# Side-chain changes in a minibinder against Q9YDZ1

The target was the protein with UniProt accession Q9YDZ1.

Target sequence: MVQGLPGEFEDYLYRVIASLYRYAERLVVVDYPSSPTRRSIDLIVSLPGSRVVLIKAIYDASLISKKEVEELSAVANSLGVSAVIIAERMGREDLLTGVVYDRYGVNMVNLETFENFVSGREEVYVTRYKDIYTVSISSEKLREKRLEKGLSLGHLAYMLKTSRKSIYEYERGVMSPSVEKAEKLVDILGEEILEPIDILTSPRKPVSKRDFDKPEEALVGEKLLELGFKVSHAKRTVVDLVAGRSGEEGVGSRIMIVVKRSREGRERMMSRIMKGVKMGSILSSSLYAVVNREEKSLIKDIDYTKTIVKDVREFINDVSRGRVEENEE

Starting minibinder, 84 residues: SPEAIERIMEAIRIVLGAWEREDQGRLEEAMEKYREAVRILEEVLEKVLPRIDSEEERRVIEFLRIAIELYLETVEWLEKQLGE

The two are predicted to dock like this:
């Protein structure tokens, strides 16, 4: 049992793990930092179809800040994987089953919704937007079915007790109908107009935050950017930098880096390195410890078959020669 | 501040350029690039230091001090290689 965690947070995380265990091909728990409200990633799962998902699991999503979610989003984008928040409520509001919420650009659903989606038992059609619930529809199928029924924009608007402009906007994909309007549309035109939401899409393009503490992080990140990687600096998980190339090379090139943090002792850095190896295994990524001369004594006992130790200059020279990918196994 | 971060990244790119010069054996040019990076970082430090209000600003100041020290040490080392 993990010591020192609040019972409510630990119980919910275990509930999510227990639920997802039977659907995931692989599952890795990321339990660093130890505080659930200060870490950006709680779980990484590999789902059928080679889909890897970074998961933040917290009962009340109001307890995580923008910083944690932006890091989750940025890391997922850089690695070319999906991100989702699994939560049961947001402050005083309970999350409804079958509804996708937004938390700083990341999809948020309750556990039942996530289970139903990944198991294939139910599709998701509803989004909460600005205090109303809207339904995802296919603009093309909406227009097609309206024309099949011989209905003008005005006739359909009359039947829905709405404006011609609203129907026009639905058909252009500019606006989504409320649940009430969507129910009427389905009654008239059939269920074929509904378009399922893929809750496992990549996050919106994240805004990089200035979360580097040392020149090593900045130098490595800038060089990787020059080489065509997407790069994210991270402070709320086990690694300090992630990088990925979103090209056509299957899994692609993924790099994860640990740098000693301020006031971090040997044991804490070693713990992060070991946890980073587990994170890397499910992401098919090598873990690099990038250290200076003084820091090498902190990591002298690391098993080099699982962690590649470089000084900053060595790392940059190796990645510049294009051969980091050949060594990631 | 976004302006401070952009100036810092400009200095970082200059340091990468210095490393390229070092790899080519052009040590005097590398040294001048390190000095340029330090000037930029010192300029940013001067602007940020009087206005400390947040954790983010304290982290930037710590970054700047580490980087300036490192690159000044590097200049000193290069001066020794060039015969003072």
């Amino acid at each position: 049992m993990v010591q020192g965690l609040p019972g409510e947070f630990e119980d919910y995380l275990y509930r999510v793990i227990a639920s997802l265990y039977r659907y995931a091909e692989r599952l890795v728990v990321v339990d660093y930092p130890s505080s659930p409200t200060r870490r950006s990633i709680d779980l990484i799962v590999s789902l059928p179809g080679s889909r890897v998902v970074l998961i933040k699991a917290i009962y009340d999503a109001s307890l995580i800040s923008k910083k944690e979610v932006e890091e989750l989003s940025a890391v997922a984008n850089s690695l070319g994987v999906s991100a989702v928040i699994i939560a049961e409520r947001m402050g005083r509001e309970d999350l409804l089953t079958g509804v996708v919420y937004d938390r700083y650009g990341v999809n948020m659903v309750n556990l039942e919704t996530f289970e139903n989606f990944v198991s294939g038992r139910e599709e998701v059609y509803v989004t909460r937007y600005k205090d109303i619930y809207t339904v995802s529809i296919s603009s093309e199928k909406l227009r097609e079915k309206r024309l099949e029924k011989g209905l003008s924009l005005g006739h359909l608007a009359y039947m829905l007790k709405t404006s011609r402009k609203s129907i026009y906007e639905y058909e252009r994909g500019v606006m989504s109908p409320s649940v009430e309007k969507a129910e009427k549309l389905v009654d008239i035109l059939g269920e074929e107009i509904l378009e399922p939401i893929d809750i496992l899409t990549s996050p919106r393009k994240p805004v990089s935050k200035r979360d580097f503490d040392k020149p090593e992080e900045a130098l490595v990140g800038e060089k990787l950017l020059e080489l065509g990687f997407k790069v994210s600096h991270a402070k709320r998980t086990v690694v300090d930098l992630v990088a990925g190339r979103s090209g056509e090379e299957g899994v692609g090139s993924r790099i994860m880096i640990v740098v000693k943090r301020s006031r971090e002792g040997r044991e804490r850095m070693m713990s992060r390195i070991m946890k980073g190896v587990k994170m890397g295994s499910i992401l098919s990524s090598s873990l690099y410890a990038v250290v200076n001369r003084e820091e090498k004594s902190l990591i002298k006992d690391i098993d080099y078959t699982k962690t590649i130790v470089k000084d900053v200059r060595e790392f940059i020279n190796d990645v510049s020669r294009g051969r980091v990918e050949e060594n990631e196994e | 501040s976004p302006e401070a971060i952009e100036r810092i990244m400009e200095a970082i790119r200059i340091v990468l350029g210095a490393w390229e010069r070092e790899d080519q054996g052009r040590l005097e040019e590398a040294m001048e690039k390190y000095r340029e990076a330090v000037r930029i970082l010192e300029e940013v430090l001067e602007k940020v230091l009087p206005r400390i209000d947040s954790e983010e600003e304290r982290r930037v100041i710590e970054f700047l001090r580490i980087a300036i020290e490192l690159y000044l040490e590097t200049v000193e080392w290069l001066e020794k290689q060039l015969g003072e």

The site comprised a loop around target F212, the following helix from P215 onward, and another helix bearing V312, R313 and I316. The binder faced it with helices 1 and 3. All structures and effects described here were predicted by computation, and none was checked by experiment. Each mutant of the binder was compared with the parent sequence, meaning the best design up to that point.

## 1. A67->W

A67->W made the modelled interaction much weaker. The alanine, on helix 3, had rested against target P215, whereas the mutant had no reliable placement. Tryptophan probably needed more room than this close approach allowed.

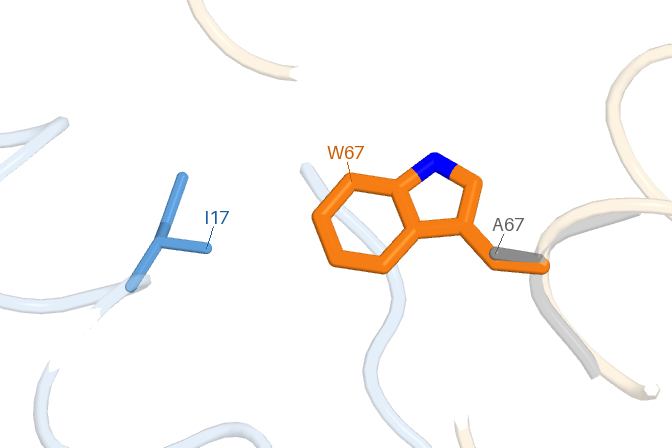
A67->W near target I17, with the old binder laid onto the new pose; the old side chain is gray, the new one orange and target residues blue. In every panel, a dashed line is a polar contact in that particular model; only those that persist from model to model count as bonds in the text.

## 2. D23->M

With D23->M, on helix 1, the modelled interaction was essentially unchanged, and the parent sequence was kept. Aspartate had formed a salt bridge with target R313, while methionine only grazed target N317. That bridge therefore seemed dispensable.

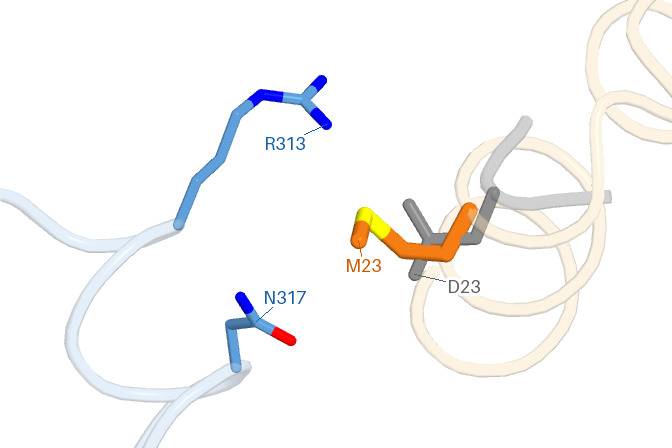
D23->M with target R313 and N317.

## 3. I66->F

The modelled interaction got weaker with I66->F. Isoleucine had packed from helix 3 against target P215, but the mutant's position was uncertain. A rigid ring may have fitted poorly beside the proline.

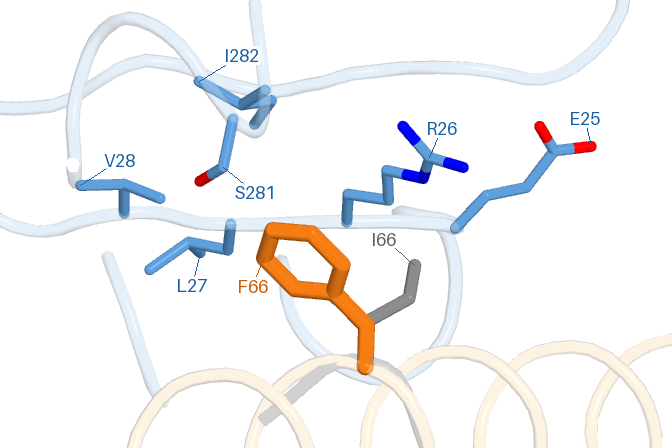
I66->F near target E25 to V28, S281 and I282, with the old binder laid onto the new pose.

## 4. D23->E

D23->E strengthened the modelled interaction and entered the parent sequence. The longer acid gave up the bridge to target R313 and merely brushed target N317. Elsewhere, binder E20 gained a salt bridge to target K223, and binder Y34 a hydrogen bond to target R313, so the benefit may have been indirect.

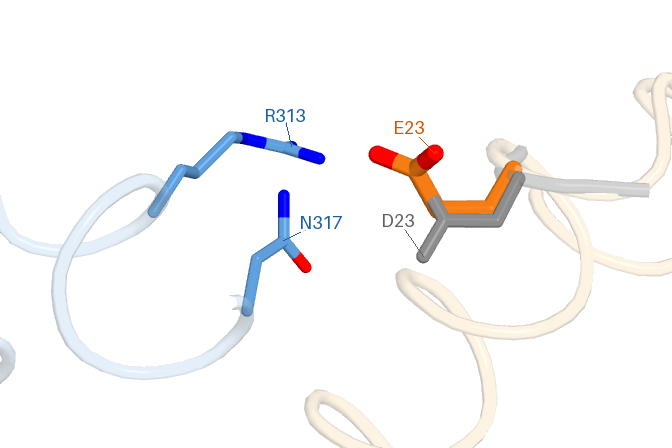
D23->E with target R313 and N317.

## 5. R13->N

After R13->N, on helix 1, the modelled interaction was weaker. Asparagine still touched target E222, but a hydrogen bond replaced arginine's salt bridge. Binder E20 also lost its bridge to target K223. A positive charge probably suited the target glutamate better than a neutral amide did.

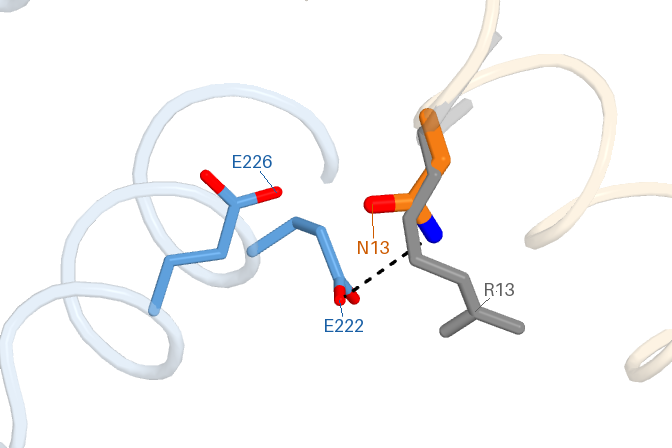
R13->N with target E222 and E226.

## 6. W19->L

W19->L weakened the modelled interaction. Tryptophan had reached from helix 1 across target L219, V312, R313 and I316. The mutant docked differently, with leucine against target E222, L225 and E226, suggesting that leucine offered too little surface to hold the original patch.

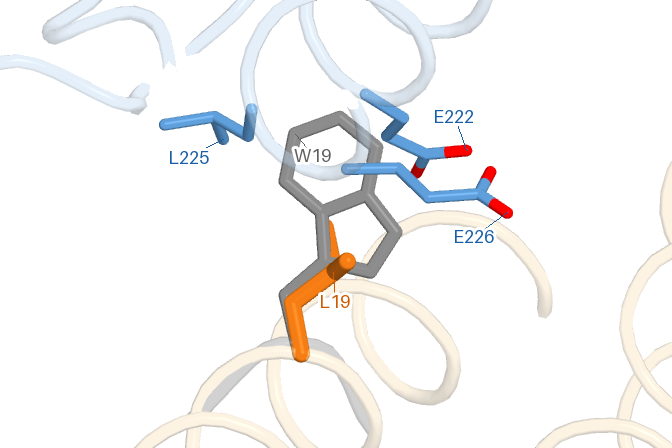
W19->L with target E222, L225 and E226, the old binder laid onto the new pose.

## 7. W19->F

W19->F gave a slightly stronger modelled interaction and was carried forward. Phenylalanine covered the same target residues as tryptophan, while binder L16 reached target I316 and binder E23 paired with target R321. Set beside the leucine mutant, this suggested that the patch preferred an aromatic face and that a single ring sufficed.

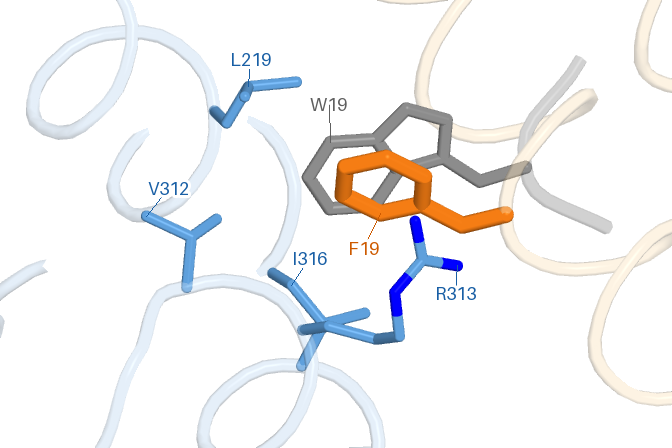
W19->F with target L219, V312, R313 and I316.

## 8. F63->R

The modelled interaction became far weaker with F63->R. This helix 3 phenylalanine had lain along target F212 through P215 and against A218, and without it no dependable arrangement emerged. A flexible, charged side chain was probably a poor substitute for the broad nonpolar ring.

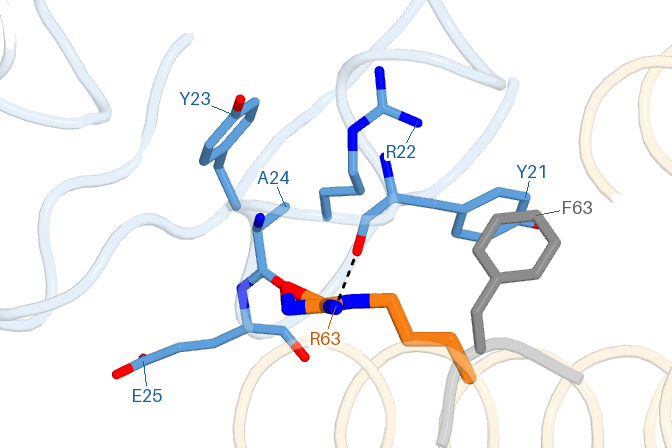
F63->R near target Y21 to E25, with the old binder laid onto the new pose.

## 9. I66->M

With I66->M the modelled interaction got stronger, and this mutant became the parent sequence. Methionine kept the contact with target P215 and added one with K214. Its unbranched, flexible chain could plausibly follow a surface that isoleucine did not reach.

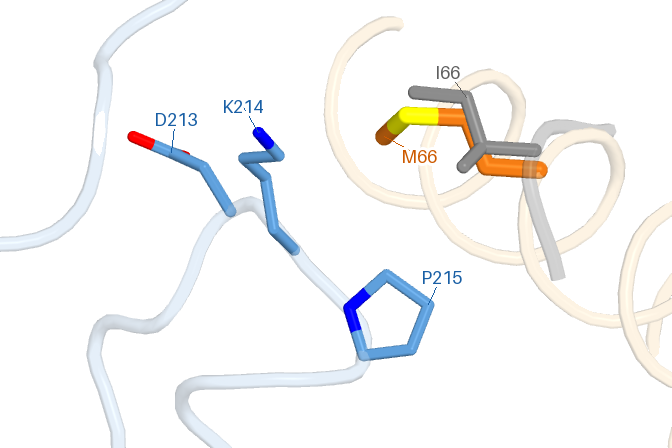
I66->M with target D213, K214 and P215.

## 10. I12->F and T74->K

Together, I12->F and T74->K greatly weakened the modelled interaction. On helix 1, I12 had nestled against target A218, L219 and E222; on helix 3, T74 had only skimmed target R313. The mutant could not be placed with confidence. Crowding by the ring and repulsion between lysine and R313 were both possible, but neither change was tried alone.

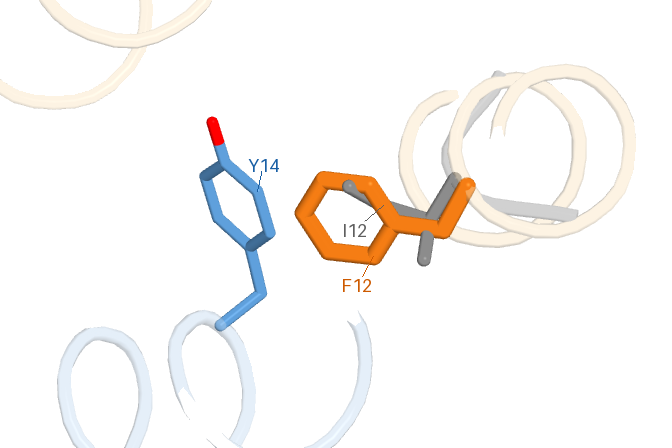
I12->F near target Y14, with the old binder laid onto the new pose.

## 11. F63->H and A67->Y

Combining F63->H with A67->Y left the modelled interaction far weaker. Both original residues had touched target P215, and the mutant's docking was unreliable. Greater polarity at 63 and greater bulk at 67 echoed earlier mutants, although their contributions here could not be separated.

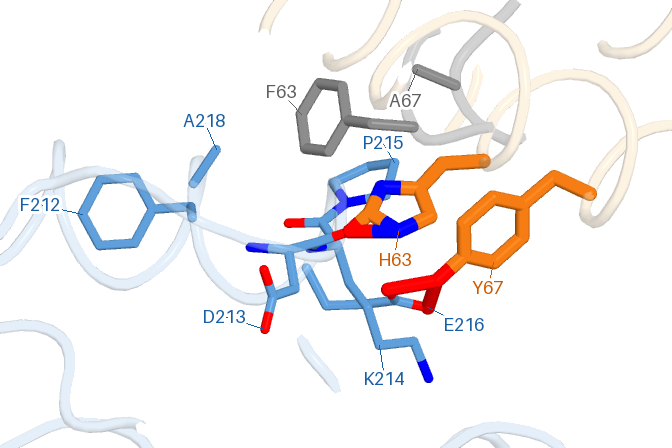
F63->H and A67->Y with target F212 to E216 and A218.

## 12. G17->R and T74->F

G17->R and T74->F jointly made the modelled interaction stronger, and both were retained. On helix 1, glycine had made no lasting contact, whereas arginine formed a salt bridge with target E226, despite lying near the positive target K223. Phenylalanine exchanged threonine's glancing contact with target R313 for nonpolar packing against L219 and V312. Binder L70 also settled onto target P215 and E216. Either change, or both, could have supplied the gain.

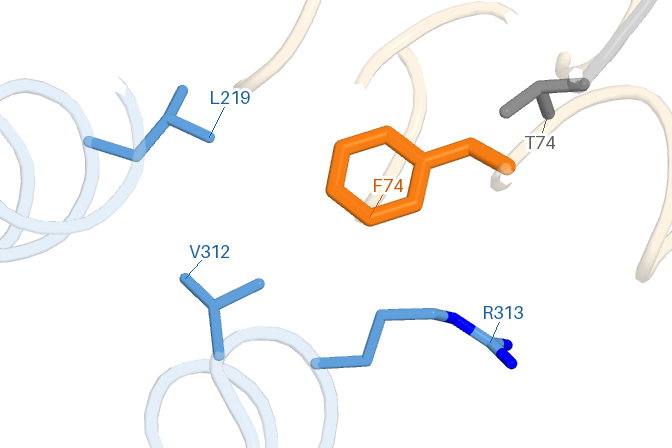
T74->F with target L219, V312 and R313.

## 13. M66->Y

M66->Y produced a weaker modelled interaction. Tyrosine kept the contacts with target K214 and P215 and added a hydrogen bond to E216. However, binder F63 lost touch with target A218, and binder L70 with target P215. The ring may have disturbed neighbouring packing that was worth more than the new bond.

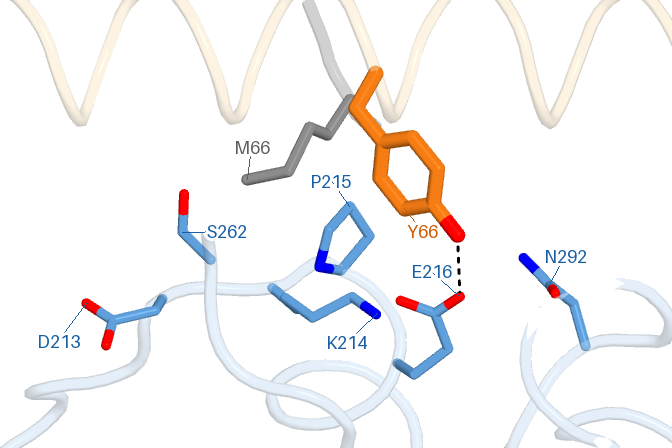
M66->Y with target D213 to E216, S262 and N292.

## 14. M66->I

On the return to isoleucine, M66->I, the modelled interaction got much weaker. The side chain kept target P215 but lost K214, while binder L70 parted from target P215 and binder F74 from target L219. The penalty exceeded the earlier gain from methionine, perhaps because the newer packing along helix 3 depended on it.

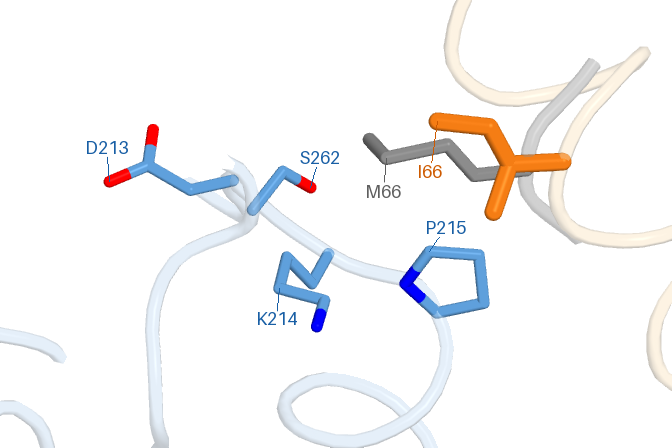
M66->I with target D213, K214, P215 and S262.

## The final design and the target's preferences

The best design was mutant 12, which carried G17->R, W19->F, D23->E, I66->M and T74->F. Its modelled interaction was far stronger than that of the starting binder, and its interface was predicted with confidence.

Final sequence: SPEAIERIMEAIRIVLRAFEREEQGRLEEAMEKYREAVRILEEVLEKVLPRIDSEEERRVIEFLRMAIELYLEFVEWLEKQLGE

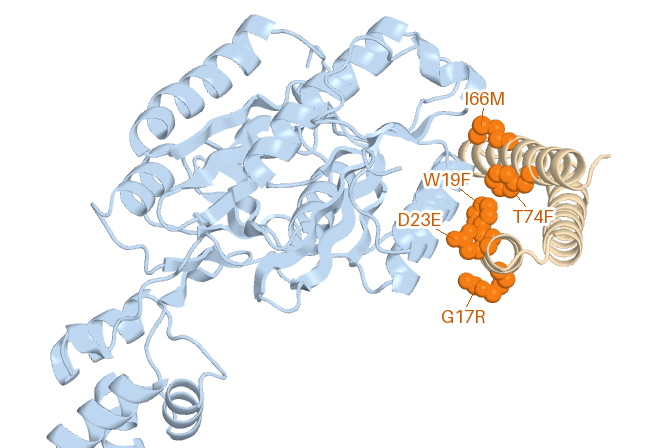
The whole final complex, with the target pale blue, the binder pale orange and side chains that differ from the start as orange spheres.

The predictions favored a nonpolar binder face centred on target P215 and L219. Around P215, this meant phenylalanine at binder position 63, flexible methionine at 66 and small alanine at 67. Around L219, it meant an aromatic ring at binder position 19, alongside the aliphatic I12, V15 and L16. Among the binder's charged positions, they favored arginine at 13 and glutamate at 23, while R17 and F74 were supported only as a pair.

The changes predicted to be worth avoiding were rings or isoleucine at 66, tryptophan at 67, arginine at 63, leucine at 19 and asparagine at 13, as well as the binder combinations F12 with K74 and H63 with Y67.